# Mutations in a minibinder designed against bis(5'-nucleosyl)-tetraphosphatase

The target was the asymmetrical bis(5'-nucleosyl)-tetraphosphatase from Eubacteriales, and the binder was a helical protein of 85 residues.

Target sequence: MQYEVSSGAVVFTRKDNDIYFVIVKSLEGFYGFPKGHIEGNETEEETALRELYEEIGIRPQIIVGFRTTDEHPIPDKKDVIKRIIYFLAEYDNQQICYQEEELEGAYLVTYEEAMNAFQFESSKRILNEAKEFIE

Starting binder sequence: MNKFLKMVARALASGLRDPERAERLRSLAEKAADVPESEMDDFYEVYFGLVDQLEKGEISPEEMAEKMEKFFAKRYKRYLKKKAQ

Predicted starting complex, target first:
Amino acid sequence: MQYEVSSGAVVFTRKDNDIYFVIVKSLEGFYGFPKGHIEGNETEEETALRELYEEIGIRPQIIVGFRTTDEHPIPDKKDVIKRIIYFLAEYDNQQICYQEEELEGAYLVTYEEAMNAFQFESSKRILNEAKEFIE
Amino acid sequence: MNKFLKMVARALASGLRDPERAERLRSLAEKAADVPESEMDDFYEVYFGLVDQLEKGEISPEEMAEKMEKFFAKRYKRYLKKKAQ
Repeated sequence: MQYEVSSGAVVFTRKDNDIYFVIVKSLEGFYGFPKGHIEGNETEEETALRELYEEIGIRPQIIVGFRTTDEHPIPDKKDVIKRIIYFLAEYDNQQICYQEEELEGAYLVTYEEAMNAFQFESSKRILNEAKEFIE
Repeated sequence: MNKFLKMVARALASGLRDPERAERLRSLAEKAADVPESEMDDFYEVYFGLVDQLEKGEISPEEMAEKMEKFFAKRYKRYLKKKAQ
């Protein structure tokens, strides 16, 4: 069994004791989390941090102890699974600056706003796991 | 060559009842076959997310094909422009 691996994170910040998440909107109109393919000899965490800076322009701190995955087989590749790893990361006092070539937008939203925006159950599950871990 | 994009588009086309839409999907798949694996993450997310909705009866095969067509046309636009007239 082989894995093709990407990494990203659920990113959040705190404002007046409330928790806000960063979600991204693809050019095609789907909401999700920033993520990307592992390059070179990067660790999963190094990949997540690089992709966060490239896609939304922030350098957050990874929260120790949270790691979740979304996995799917690749049907035409025998014994290959696509694995996307999501960390949890907190930032403070930084401006989001999304990459317009790849994204239609990036938004700072409440849990409820994110759940209403997400179209896919995997994104909702990942966000719920992150929210429960933060609390 | 990305065989998975091609196989998915062909499978969706075979499930469509509208022959014009089916042919359009096959054409887009051939044009998108040059996409490198490093650019496939959003495709996997959208594809498997839509498969989940299809299996739950939330969308029809035609609705899935429409959403996949729009995704191919927009996400892989730079691979398709070489043939624009």

The site on the target spanned strands, loops and the edge of a helix. It presented aromatic and nonpolar groups (F30, F120 and the stretch from H72 to P75) among acidic residues (E28, D76, E102) and lysines (K35, K77, K82).

All structures and binding effects described here were computed, not measured. Each candidate was made from, and compared with, the best design so far, termed the working design.

## Candidate 1: M1N

M1N ranked worse than the starting design and was discarded. Binder M1 lay in the N-terminal loop without any persistent target contact. The mutant could not be placed reliably on the target, so the contacts offered no explanation.

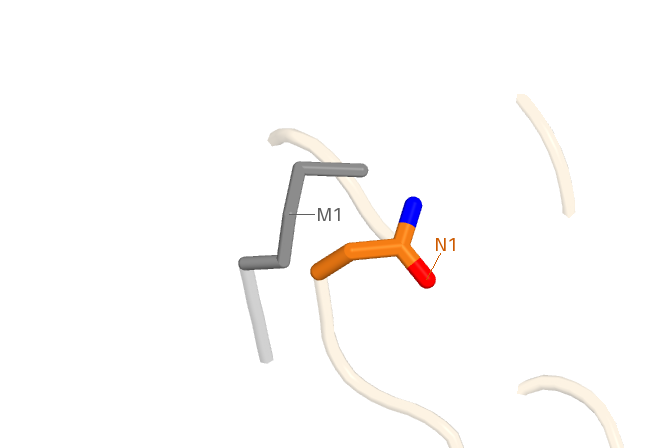
M1N, with the old side chain in gray and the new in orange; target residues, blue in close-ups, were too distant to be drawn. These views use one predicted model apiece and draw its polar contacts as dashes; the text goes by what most predictions agree on, which may be fewer bonds.

## Candidate 2: F48Y/K74V/R75K

Predicted binding was reduced by F48Y/K74V/R75K, and the starting design was kept. Binder F48, in helix 3, had rested against target H72. In helix 4, K74 had touched target L27 and E28 and hydrogen-bonded to the L27 backbone, while R75 had formed a salt bridge with E28. The mutant's binding mode was uncertain, and the loss could not be assigned to one mutation.

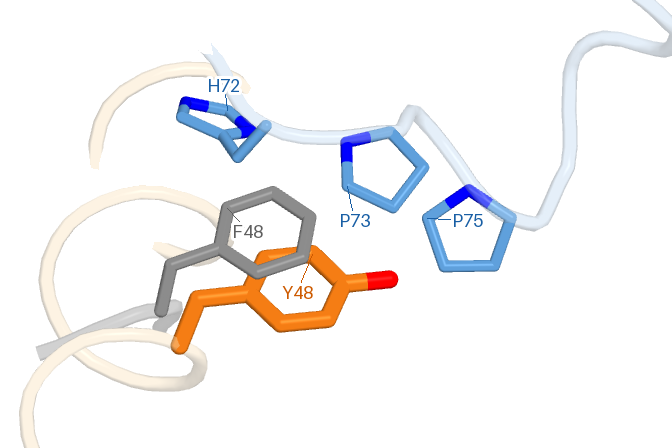
F48Y beside target H72, P73 and P75.

## Candidate 3: F4G

With F4G, the modelled interaction became much stronger. Binder F4, in helix 1, had lain against target P75 and D76 and made a backbone hydrogen bond to D76, whereas glycine only grazed D76. Elsewhere, binder M7 gained contact with target P75 and binder D41 hydrogen-bonded to target H37, although binder Y44 lost contact with target K82. Removing the bulky ring may have let the binder settle better against this loop. F4G was carried forward.

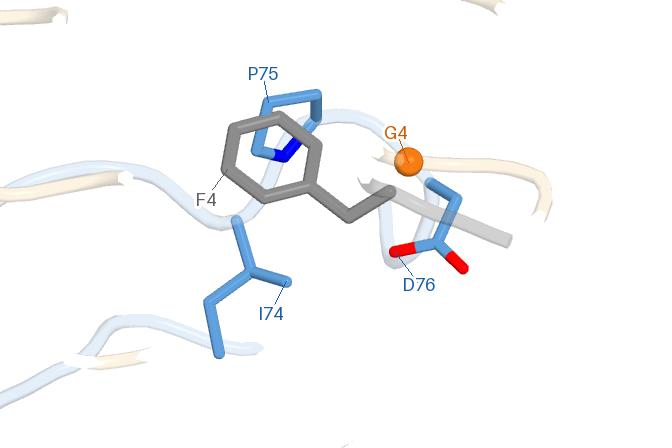
F4G with target I74, P75 and D76.

## Candidate 4: M1N

Added to the F4G design, M1N was predicted to impair binding severely and was not retained. Neither methionine nor asparagine engaged the target steadily. Binder G4 and Y44 gained hydrogen bonds to target D76, but binder M7 lost its contact there. Binder D41 also lost its salt bridge to target K82, and binder D42 approached the similarly charged target E28. These indirect changes may have outweighed the new bonds.

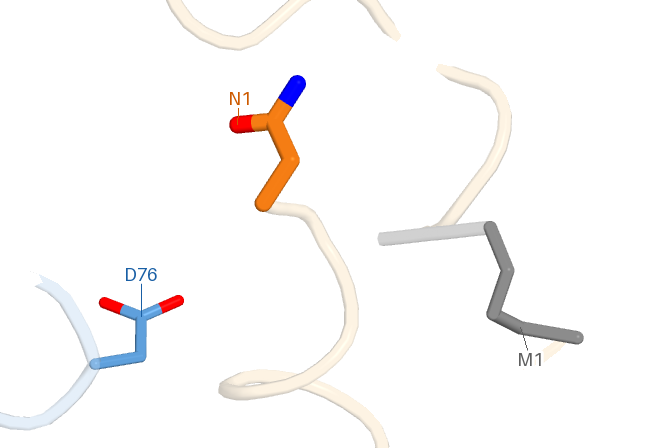
M1N and target D76, with the previous binder superimposed on the new pose.

## Candidate 5: F48Y

F48Y improved predicted binding and joined the working design. Tyrosine lay against target H72, P73 and P75, just as phenylalanine had. It preserved the aromatic ring and added a hydroxyl, which plausibly suited a surface combining proline rings with polar groups. No new contact accounted for the gain, however.

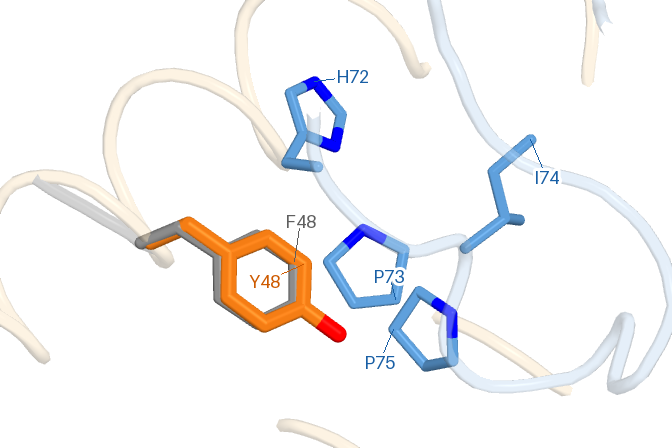
F48Y against target H72, P73, I74 and P75.

## Candidate 6: K74V

K74V left predicted binding essentially unchanged and was not adopted. Valine kept the contacts with target L27 and E28 but gave up the lysine's hydrogen bond to the L27 backbone. Among other shifts, binder D41 gained a hydrogen bond to target S6. The lysine's charge and hydrogen bond thus appeared dispensable, or their loss was offset elsewhere.

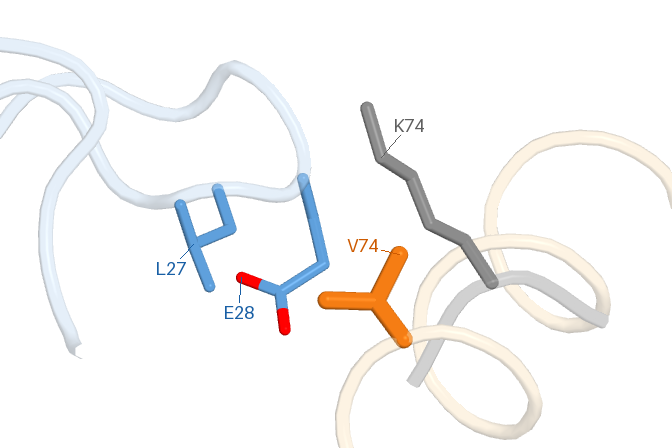
K74V next to target L27 and E28.

## Candidate 7: E45L/G49I/K74Y

The triple mutant E45L/G49I/K74Y ranked far worse, yielded no dependable placement and was dropped. In helix 3, binder E45 had formed a salt bridge with target K35, and G49 had only brushed target F120. Leucine could not supply that charge pair, isoleucine may have crowded F120, and tyrosine at binder position 74 may have fitted poorly against target L27 and E28. These possibilities could not be separated.

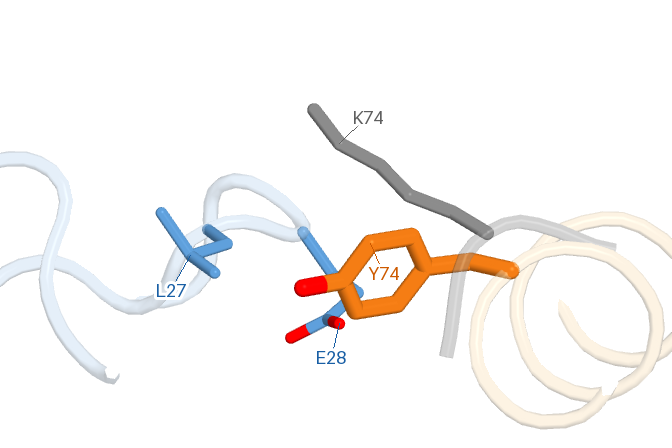
K74Y near target L27 and E28, with the variant superimposed on the earlier design's pose.

## Candidate 8: M1N

On the F4G/F48Y background, M1N made the modelled interaction much weaker, and the working design stood. Position 1 again had no lasting target contact. Binder Y48, F71 and R75 lost packing against target P75, F30 and E28, respectively. Gains included a backbone hydrogen bond from binder G4 to target D76 and a salt bridge from binder E37 to target K77. How the terminal residue produced these shifts was unclear.

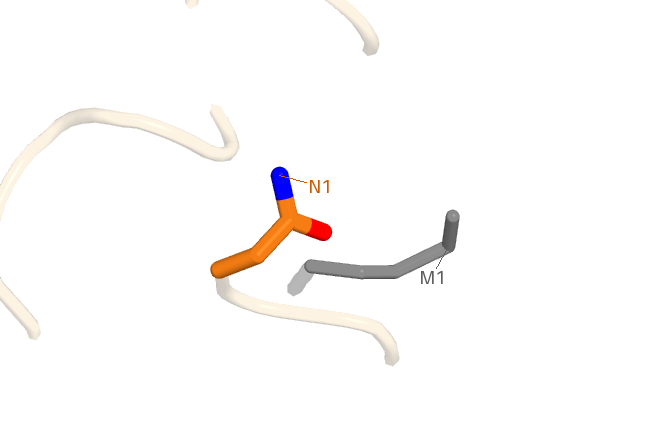
M1N, with no target residue near enough to be shown.

## Candidate 9: K3H/L50G/R75H

Predicted binding fell sharply with K3H/L50G/R75H, which was discarded. Binder K3 had touched target D76, binder L50 had rested on target F120, and binder R75 had paired with target E28. No reliable complex emerged for the mutant. Glycine removed a nonpolar side chain and tends to destabilize helices, while histidine is mostly neutral and a weaker partner for carboxylates. Any of these changes could have contributed.

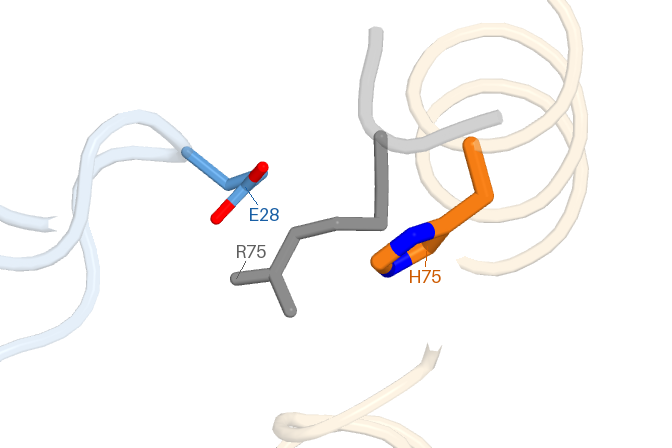
R75H and target E28, with the variant overlaid on the earlier design's pose.

## Candidate 10: M1N/S60T/K74V

M1N/S60T/K74V ranked better, and all three mutations were carried forward. Binder loop positions 1 and 60 had no stable target contact before or after. V74 retained the packing against target L27 and E28 without the lysine's hydrogen bond.

Binder G4 gained a backbone hydrogen bond to target D76, and binder E37 a salt bridge to target K77, but both had also appeared in candidate 8. On the same background, M1N alone had been strongly unfavorable and K74V alone neutral, while S60T had not been tested separately. The gain therefore belonged to the combination, and the contacts did not explain it.

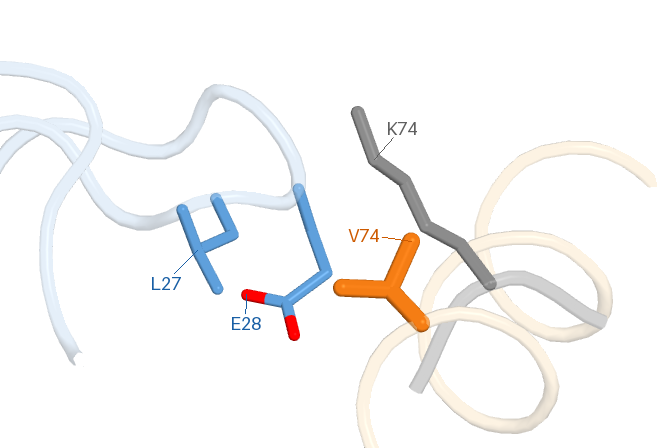
K74V with target L27 and E28.

## Candidate 11: E45D/V46E/R75K

E45D/V46E/R75K was predicted to impair binding greatly and was rejected. Binder D45 kept the salt bridge to target K35, added one to target K82 and hydrogen-bonded to target H72. Binder E46 still touched target F30 and F120 and gained a hydrogen bond to target S26, but sat near the negative charge of target E28. Binder K75 paired with E28 without the arginine's packing, and the binder's own K82 lost its salt bridge to target E102.

The added polar contacts were evidently not enough. Placing a carboxylate against two aromatic rings was a likely cost, although V46E was not isolated.

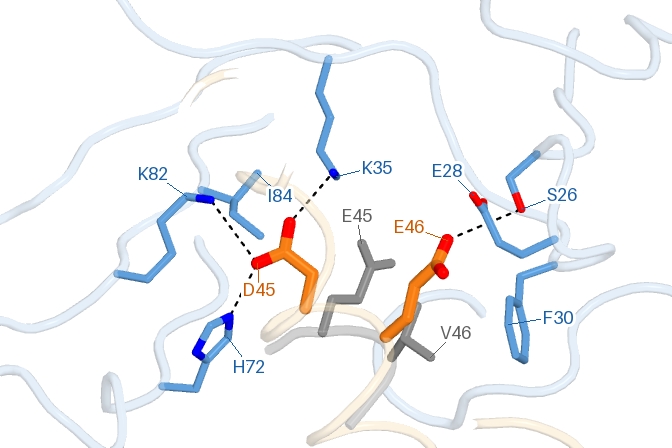
E45D and V46E among target S26, E28, F30, K35, H72, K82 and I84.

## Candidate 12: R75K

R75K alone greatly reduced predicted binding, so arginine was retained. Binder R75 had both lain against target E28 and formed a salt bridge with it, whereas lysine made only marginal contact. Binder K70 also lost contact with E28, and binder Y48 lost a hydrogen bond to the target P73 backbone. Since the charge was conserved, arginine's longer reach and broad guanidinium group probably mattered.

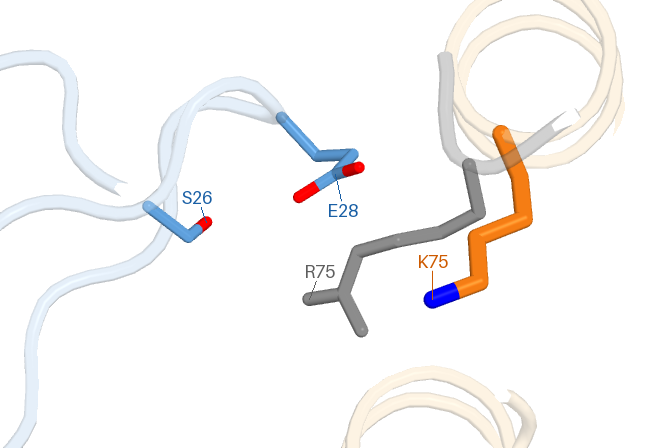
R75K beside target S26 and E28.

## Candidate 13: M68L/R75K

The modelled interaction was much weaker with M68L/R75K, and neither mutation was kept. Binder position 68, in helix 4, made no consistent target contact with either side chain. K75 touched target E28 but formed no salt bridge. Given candidate 12, R75K was probably sufficient to explain the loss. In none of candidates 11 to 13 did lysine reproduce both the packing and the charge pairing of arginine.

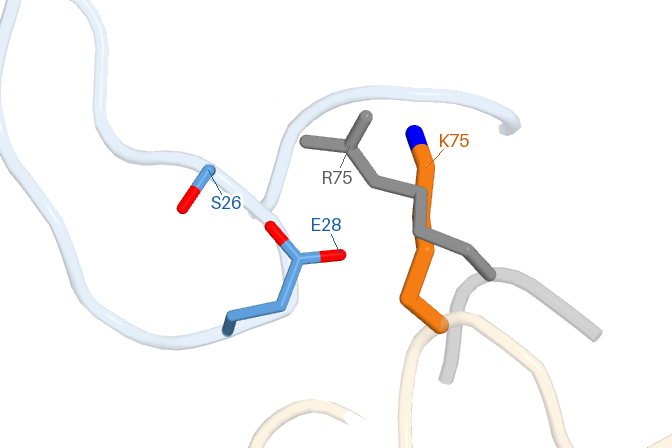
R75K with target S26 and E28.

## Candidate 14: Q53L/Y79W

Predicted binding improved with Q53L/Y79W, and both mutations entered the working design. Binder Q53, in helix 3, had hydrogen-bonded to the backbone of target Q119. Leucine instead lay against target F120, joining binder V46 and L50 on the aromatic patch. Position 79, in helix 4, had no regular target contact as either tyrosine or tryptophan. Wider nonpolar coverage of F120 was a plausible explanation, but neither mutation was tested alone.

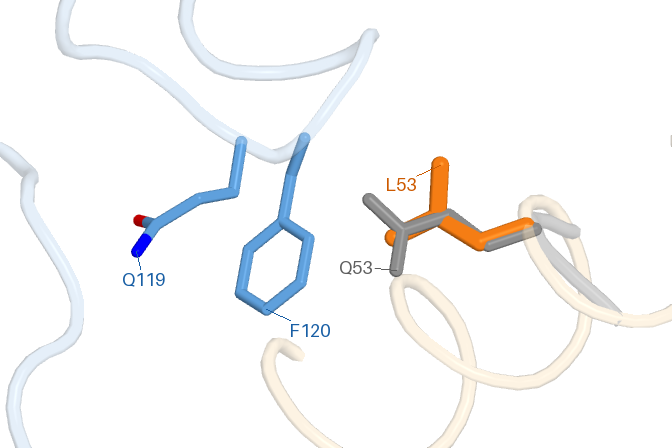
Q53L next to target Q119 and F120.

## Candidate 15: L5I

L5I ranked about level with the working design and was not taken up. Neither side chain at this helix 1 position maintained contact with the target, consistent with a conservative exchange outside the interface.

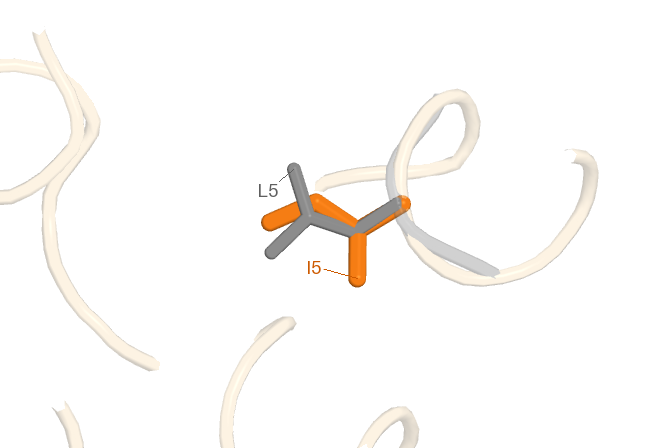
L5I, with no target residue within drawing distance.

## Candidate 16: V46Y

V46Y weakened the modelled interaction, and valine was kept. Both residues contacted target F30 and F120. With tyrosine, binder V8 and E45 gained contacts, but binder Y48 lost its hydrogen bond to the target P73 backbone. The larger ring may have displaced helix 3. Together with candidate 11, this suggested a preference for a compact nonpolar residue at position 46.

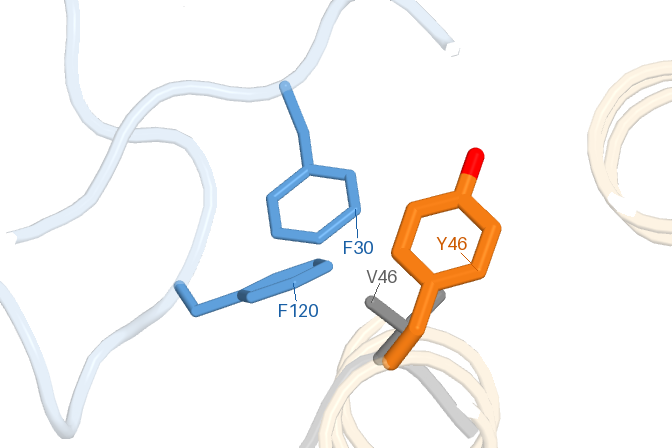
V46Y against target F30 and F120.

## Final design: M1N/F4G/F48Y/Q53L/S60T/K74V/Y79W

Candidate 14 was the best design overall. It ranked far better than the starting design, and its interface was predicted with confidence.

Final binder sequence: NNKGLKMVARALASGLRDPERAERLRSLAEKAADVPESEMDDFYEVYYGLVDLLEKGEITPEEMAEKMEKFFAVRYKRWLKKKAQ

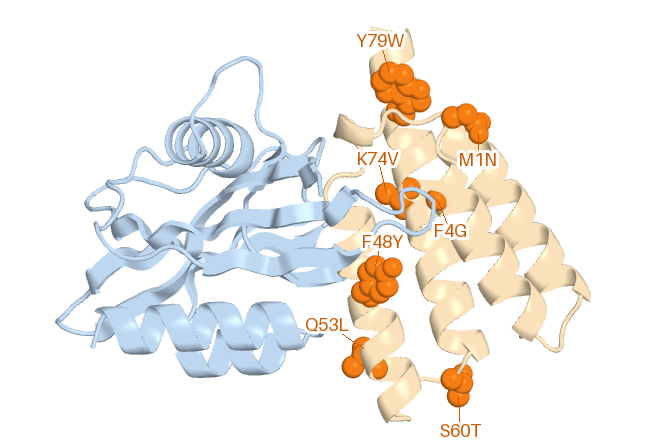
The final complex, with the target in pale blue, the binder in pale orange and the side chains that differ from the start as orange spheres.

## What the predictions favored at this target

Binder helix 3 carried much of the modelled interface. The predictions favored aliphatic side chains at binder positions 46, 50 and 53 over the patch formed by target F30 and F120. Aromatic residues at binder positions 44 and 48 covered target H72 to P75, with tyrosine preferred to phenylalanine at 48. In helix 1, glycine was strongly preferred to phenylalanine at position 4, beside target D76.

Complementary charges surrounded this core. The clearest preference was for arginine at binder position 75, opposite target E28, whereas valine served as well as lysine at 74. Binder E37, D41 and E45 paired with target K77, K82 and K35, respectively, and binder K56 and K82 with target E121 and E102, although none of these pairs was tested alone.

The predictions argued against lysine at binder position 75, a bulky ring at 4 or 46, and M1N on its own. Less certain evidence, from combined mutations, also counted against placing a charge at 46, removing the acid at 45, enlarging G49 or stripping the side chain from L50.